# Minibinder variants against a DRTGG domain-containing protein

The target was a DRTGG domain-containing protein from Eubacteriales.

Target sequence: MTNLELEGLGFVPAGPVPEHEVTGGFCCDLLSWAMSRCTEGKVWFTVMGNINTVAVASLADAAAVVLCQEATWMPDALERAAQQGVALFTTDLPAYEAALVLARRLGQL

Starting binder sequence: SRELLRKLRKALRRTKNNIGIAQEMIDAKEHLGADFDITVEEFKAKEAELKAKAVRLKRLIRENQ

Nothing was tested experimentally: all structures and effects on binding are model predictions.

## 1. R14G and K53H

Arg14 in the binder's first helix and Lys53 in its second both formed salt bridges with the target's Glu40 and Asp61. Replacing them with glycine and histidine was predicted to impair binding, and the starting design was kept. The variant could not be placed reliably on the target. Lost charge pairing or a helix loosened by glycine could be responsible, but the two substitutions were not separated.

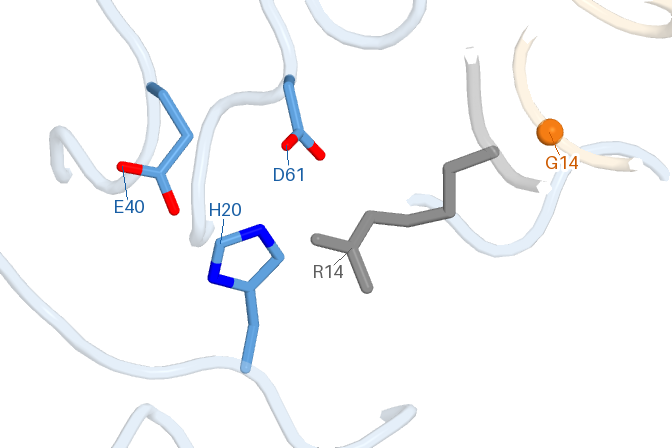
R14G near the target's His20, Glu40 and Asp61, with the old side chain in gray, the new one in orange and target residues in blue. Each close-up shows one of several predicted models, with close polar atoms joined by dashes; the text goes by what most predictions agree on, which may be fewer bonds.

## 2. I38V

Ile38, in the loop between the binder's helices, lay against the target's Leu31, Ser32 and Met35. Shortening it to valine was computed to be neutral and was not adopted. Valine reached the same residues, so the extra carbon appeared dispensable.

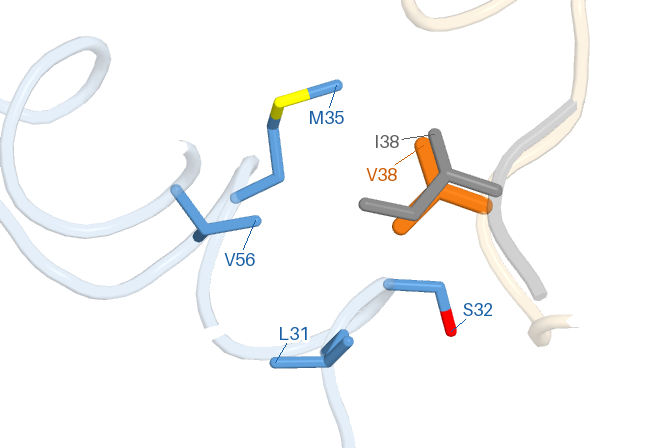
I38V with the target's Leu31, Ser32, Met35 and Val56.

## 3. D27H and I38V

This variant combined I38V, at the same loop contact, with a substitution of the binder's Asp27, a first-helix residue with no lasting target contact. The pair was predicted to improve binding and became the best design so far.

Val38 kept the isoleucine's partners, and the binder's Asp37 gained hydrogen bonds to the target's Ser32. Since I38V alone had been neutral, D27H probably contributed, by itself or in combination. His27 also stayed clear of the target, so the contacts offered no direct explanation.

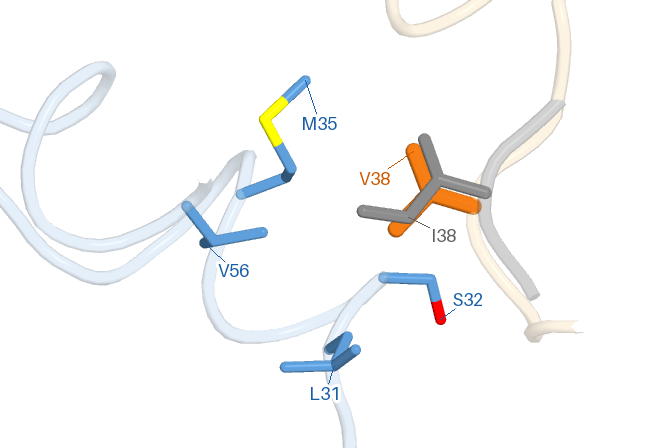
I38V in the double variant, beside the target's Leu31, Ser32, Met35 and Val56.

## 4. V38A

The binder's Val38, resting on the target's Leu31, Ser32 and Met35, was trimmed to alanine. Predicted binding was essentially unchanged, and valine stayed. Alanine kept Leu31 and Ser32 but fell short of Met35. New contacts elsewhere, including the binder's Met25 with the target's Asn52, may have compensated.

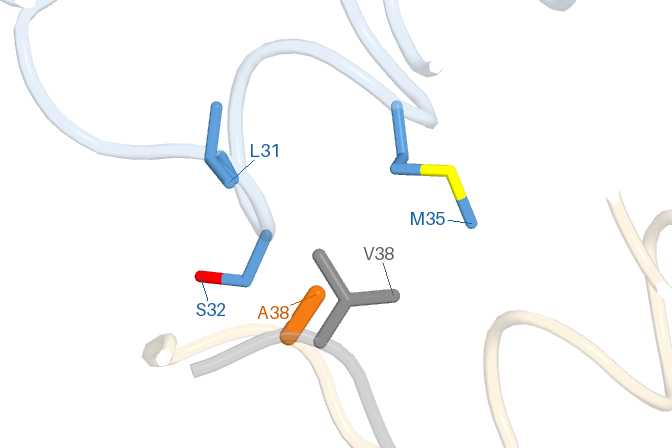
V38A with the target's Leu31, Ser32 and Met35.

## 5. D37V

Asp37 in the binder's loop sat against the target's Leu31 and Ser32 and hydrogen-bonded to the latter. Valine here was computed to be neutral and was not carried forward. It only grazed those residues, while salt bridges appeared from the binder's Lys7 to the target's Glu21 and from the binder's Lys53 to the target's Glu40 and Asp61. These may have offset the lost hydrogen bonds.

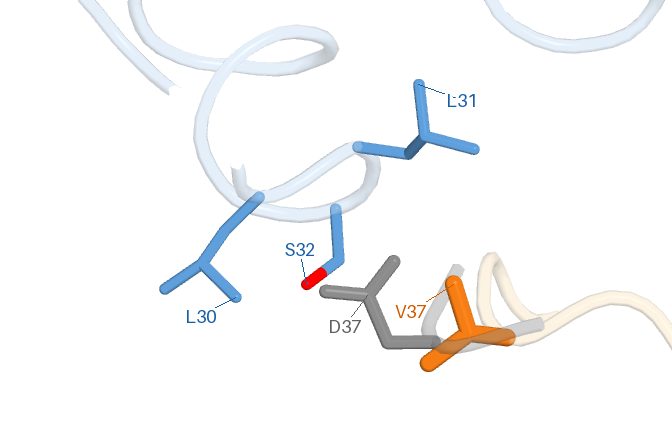
D37V with the target's Leu30, Leu31 and Ser32.

## 6. K46V

Lys46, in the binder's second helix, leaned on the target's Met35 and Leu59. Its replacement by valine was computed to be unfavorable and was dropped. The shorter side chain hardly reached either residue. Lost reach may have mattered, as may valine's poor fit to helices, since V38A had also cost Lys46 its Met35 contact without a predicted penalty.

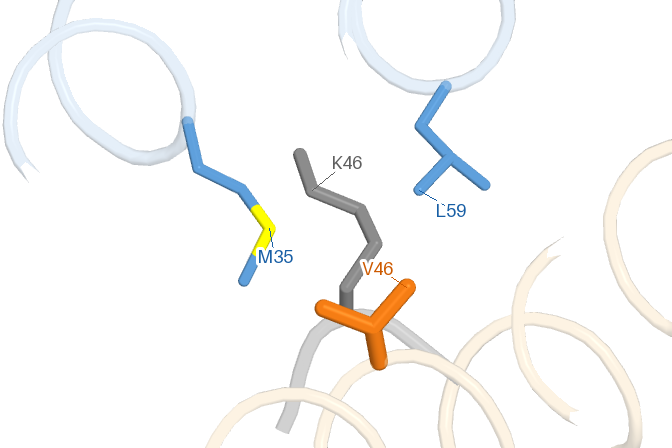
K46V with the target's Met35 and Leu59.

## 7. F36H

The binder's loop residue Phe36, which touched the target's Asn52, became histidine. This was predicted to improve binding, and the variant took over as the best design so far. His36 contacted Leu31 as well as Asn52. A smaller, more polar ring plausibly suited a spot bordered by both a hydrocarbon side chain and an amide.

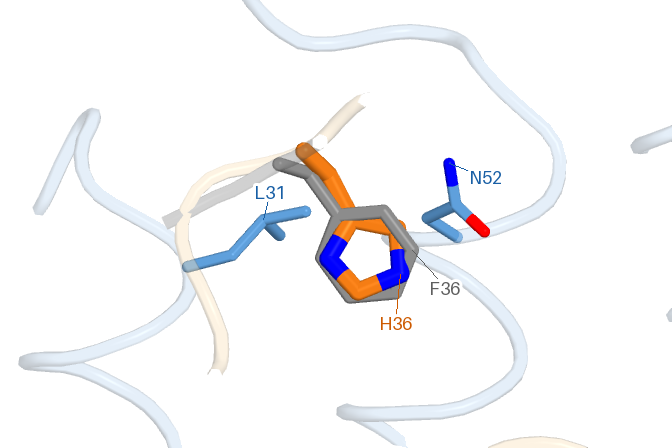
F36H with the target's Leu31 and Asn52.

## 8. V38P

Proline replaced the binder's Val38 at its contact with the target's Leu31, Ser32 and Met35. The substitution was predicted to impair binding severely and was discarded. No dependable bound arrangement emerged. Proline restricts the backbone and lacks an amide hydrogen, so it may have distorted the loop in a way that isoleucine, valine and alanine did not.

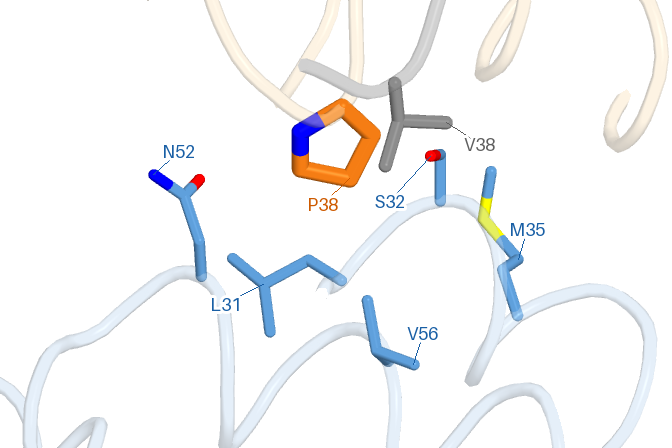
V38P with the target's Leu31, Ser32, Met35, Asn52 and Val56.

## 9. F43L

Phe43, in the binder's second helix, lay across the target's Met35 and Leu59. Changing it to leucine was computed to be favorable, giving a new best design so far that carried D27H, F36H, I38V and F43L.

Leu43 touched only Met35. The binder's Lys46 lost its contacts with Met35 and Leu59, while its Asp37 gained one with the target's Leu31. The smaller side chain may have let the loop settle better, though the contacts alone did not account for the gain.

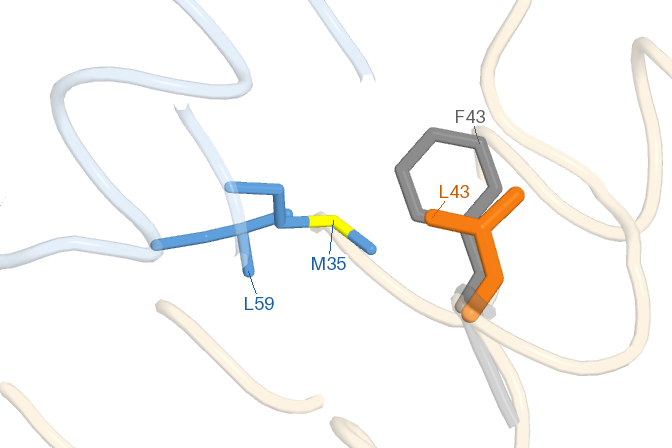
F43L with the target's Met35 and Leu59.

## 10. N17Q and D37G

Asn17 in the binder's first helix hydrogen-bonded to the target's Gln84, and the binder's Asp37 now bonded to the backbone of the target's Leu31 and Ser32. Substituting glutamine and glycine together was predicted to impair binding, so the pair was not kept. Gln17 rested on Gln84 without the hydrogen bond, and Gly37 merely brushed Ser32. This variant alone could not show which change was costly.

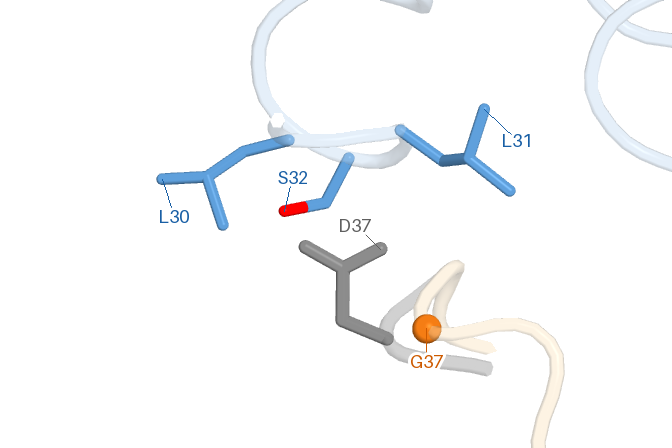
D37G in the double variant, beside the target's Leu30, Leu31 and Ser32.

## 11. N17Q

Here only the binder's Asn17, the hydrogen-bond partner of the target's Gln84, was changed to glutamine. The computed effect on binding was negligible, and asparagine remained. Gln17 lay against Gln84 and bonded to its backbone, suggesting that either amide could serve.

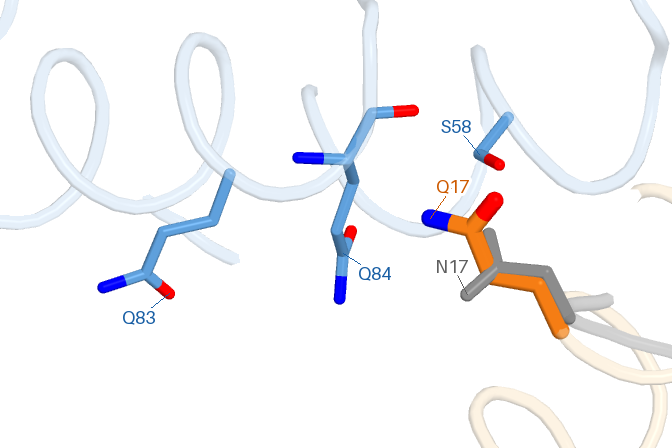
N17Q with the target's Ser58, Gln83 and Gln84.

## 12. D37G

Glycine alone replaced the binder's Asp37, which had gripped the backbone of the target's Leu31 and Ser32. The change was computed to be unfavorable and was left behind, making it the likely source of the loss in variant 10.

The hydrogen bonds disappeared, the binder's His36 left Leu31, and its Val38 left Ser32. The salt bridge from the binder's Glu24 to the target's Arg80 was also lost. Since valine had been tolerated in an earlier design, glycine's flexibility may have added to the cost of losing the bonds.

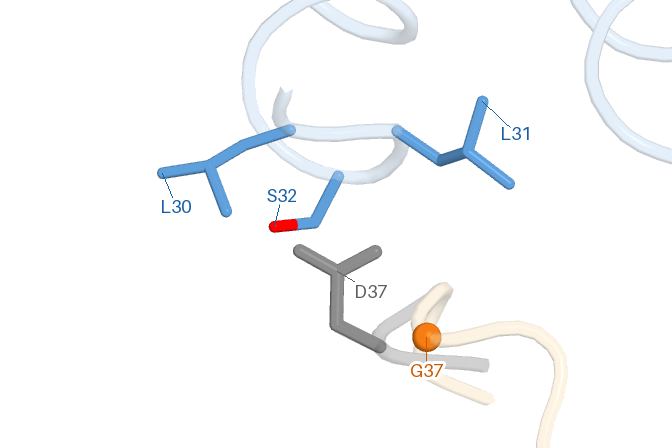
D37G with the target's Leu30, Leu31 and Ser32.

## 13. R14L

The binder's Arg14, salt-bridged to the target's Asp61, was exchanged for leucine. This was predicted to impair binding, and arginine was retained. Leu14 found no stable partner, probably because a nonpolar side chain had little to offer the carboxylate.

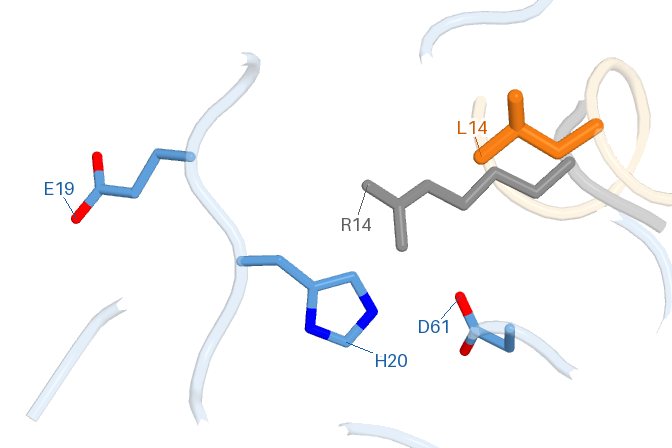
R14L with the target's Glu19, His20 and Asp61.

## 14. R14K

Lysine was next to replace the binder's Arg14 opposite the target's Asp61. Predicted binding stayed about level, and the best design so far was unchanged. Lys14 preserved the salt bridge. Together with R14L, this suggested that positive charge mattered more than arginine's particular shape.

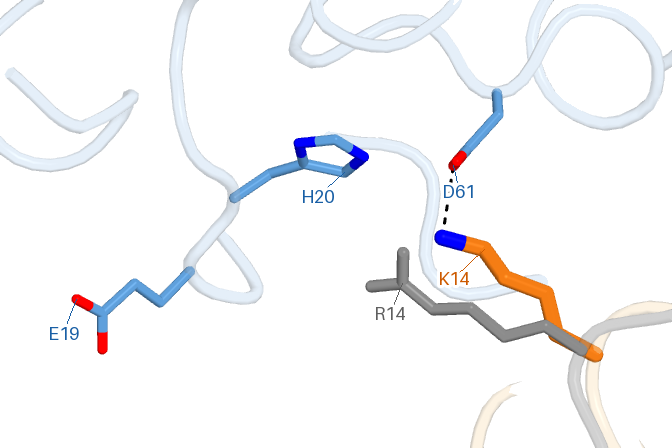
R14K with the target's Glu19, His20 and Asp61.

## 15. D37R

Arginine took the place of the binder's Asp37 against the target's Leu31 and Ser32. It was computed to be strongly unfavorable and was not adopted. Arg37 made only glancing contact with Ser32. Unlike aspartate, its side chain cannot accept hydrogen bonds from backbone amides, and it was probably harder to accommodate than the compact valine.

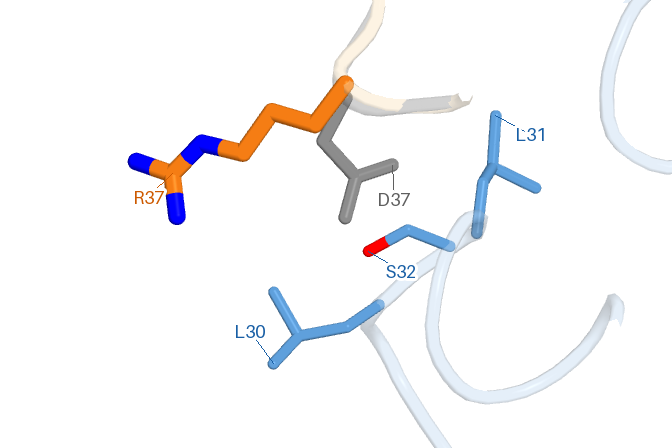
D37R with the target's Leu30, Leu31 and Ser32.

## 16. N18D

Asn18, in the binder's first helix, hydrogen-bonded to both the side chain and backbone of the target's Ser58 and touched its Leu59. Aspartate at this position was predicted to impair binding sharply, so asparagine stayed.

Asp18 kept the side-chain bond and the Leu59 contact but lost the backbone bond, and the binder's Leu43 came away from the target's Met35. Aspartate is shaped like asparagine but cannot donate a hydrogen bond to a backbone carbonyl. That loss, along with a negative charge beside a nonpolar residue, was the likely cause.

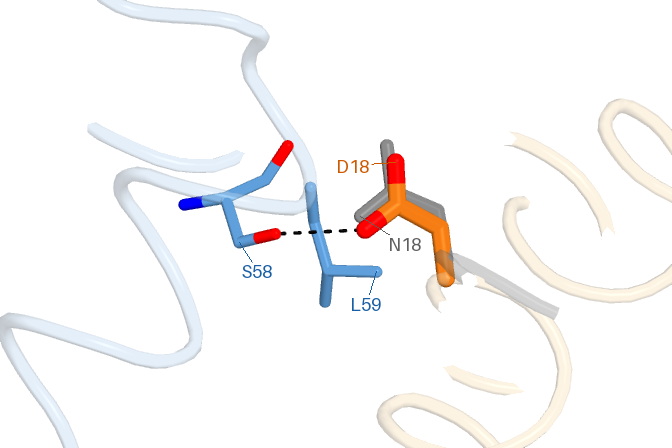
N18D with the target's Ser58 and Leu59.

## 17. V38S

The binder's Val38, seated on the target's Leu31, Ser32 and Met35, became serine. The substitution was computed to be highly unfavorable and was set aside. Ser38 hydrogen-bonded to the backbone of Ser32 but lost both Leu31 and Met35. As the similarly small alanine had been tolerated in an earlier design, polarity seemed a likelier problem than size.

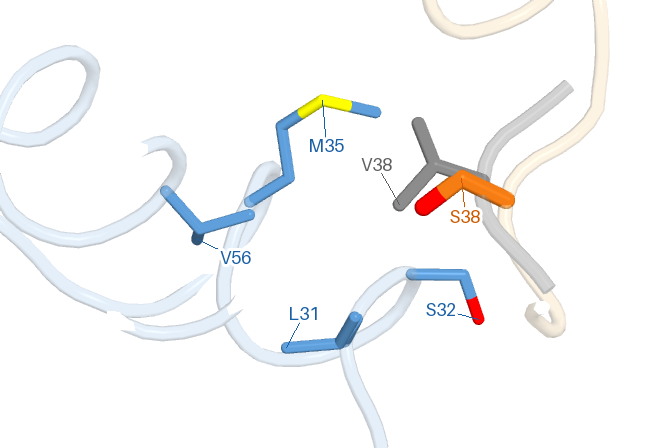
V38S with the target's Leu31, Ser32, Met35 and Val56.

## 18. V38S and L43K

This variant paired V38S with lysine in place of the binder's Leu43, altering two side chains that touched the target's Met35. It was predicted to impair binding greatly and was not kept. Its position on the target was uncertain. Polar groups probably suited this nonpolar patch poorly, but V38S was already damaging alone, so the effect of L43K remained unknown.

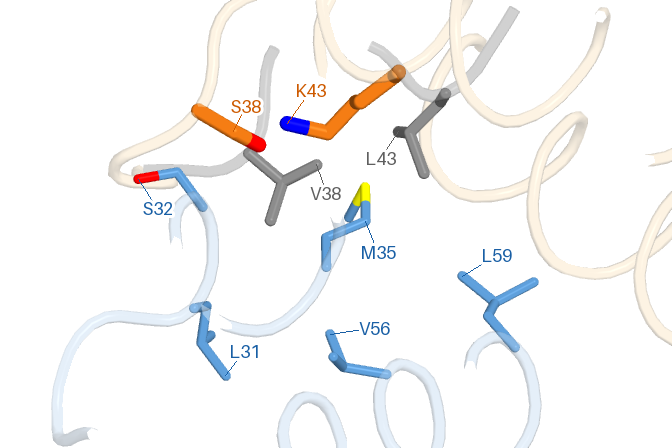
V38S and L43K with the target's Leu31, Ser32, Met35, Val56 and Leu59.

## 19. A22Y and D37Y

Tyrosines replaced the binder's Ala22, a first-helix residue just within reach of the target's Leu59, and its Asp37, which bonded to the target's Leu31 and Ser32. The combination was computed to be very unfavorable and was dropped. No reliable complex was obtained. Either large ring could have crowded the interface, and neither was tried alone.

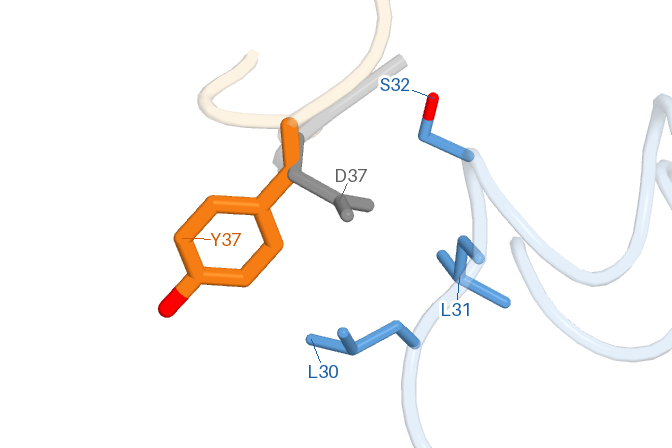
D37Y, with the variant laid onto the earlier design's pose, beside the target's Leu30, Leu31 and Ser32.

## The resulting design and what the target favors

The overall best was variant 9, carrying D27H, F36H, I38V and F43L. It had a confidently modelled interface and was predicted to bind far better than the starting design.

Final binder sequence: SRELLRKLRKALRRTKNNIGIAQEMIHAKEHLGADHDVTVEELKAKEAELKAKAVRLKRLIRENQ

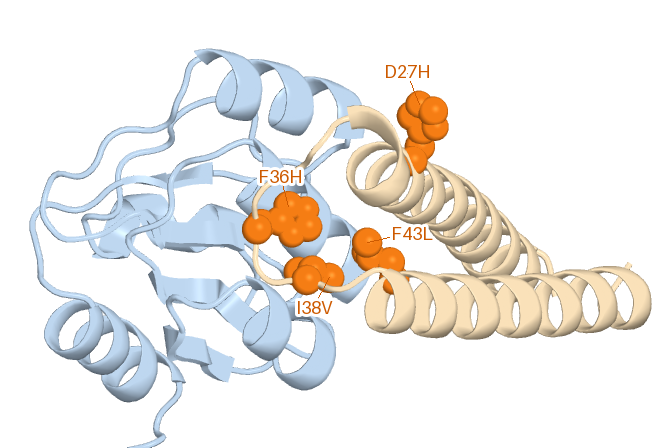
The whole final complex, with the target in pale blue, the binder in pale orange and the side chains that differ from the start as orange spheres.

Along the binder's first helix, the predictions favored arginine or lysine at 14 for the target's Asp61, an amide at 17 for Gln84, and asparagine at 18 for Ser58. The binder's Ile21 and Met25 covered the target's Ala55, and its Glu24 paired with the target's Arg80, though these positions were never varied.

Around the target's Leu31, Ser32 and Met35, the predictions favored modest side chains on the binder: histidine over phenylalanine at 36, a small or branched aliphatic residue at 38, and leucine over phenylalanine at 43. Aspartate at 37 anchored the loop to the target's backbone, although valine was tolerated in an earlier design. His27 arrived with a predicted gain that its contacts did not explain.

The predictions argued against leucine at binder position 14, aspartate at 18, glycine or arginine at 37, serine or proline at 38, and valine at 46.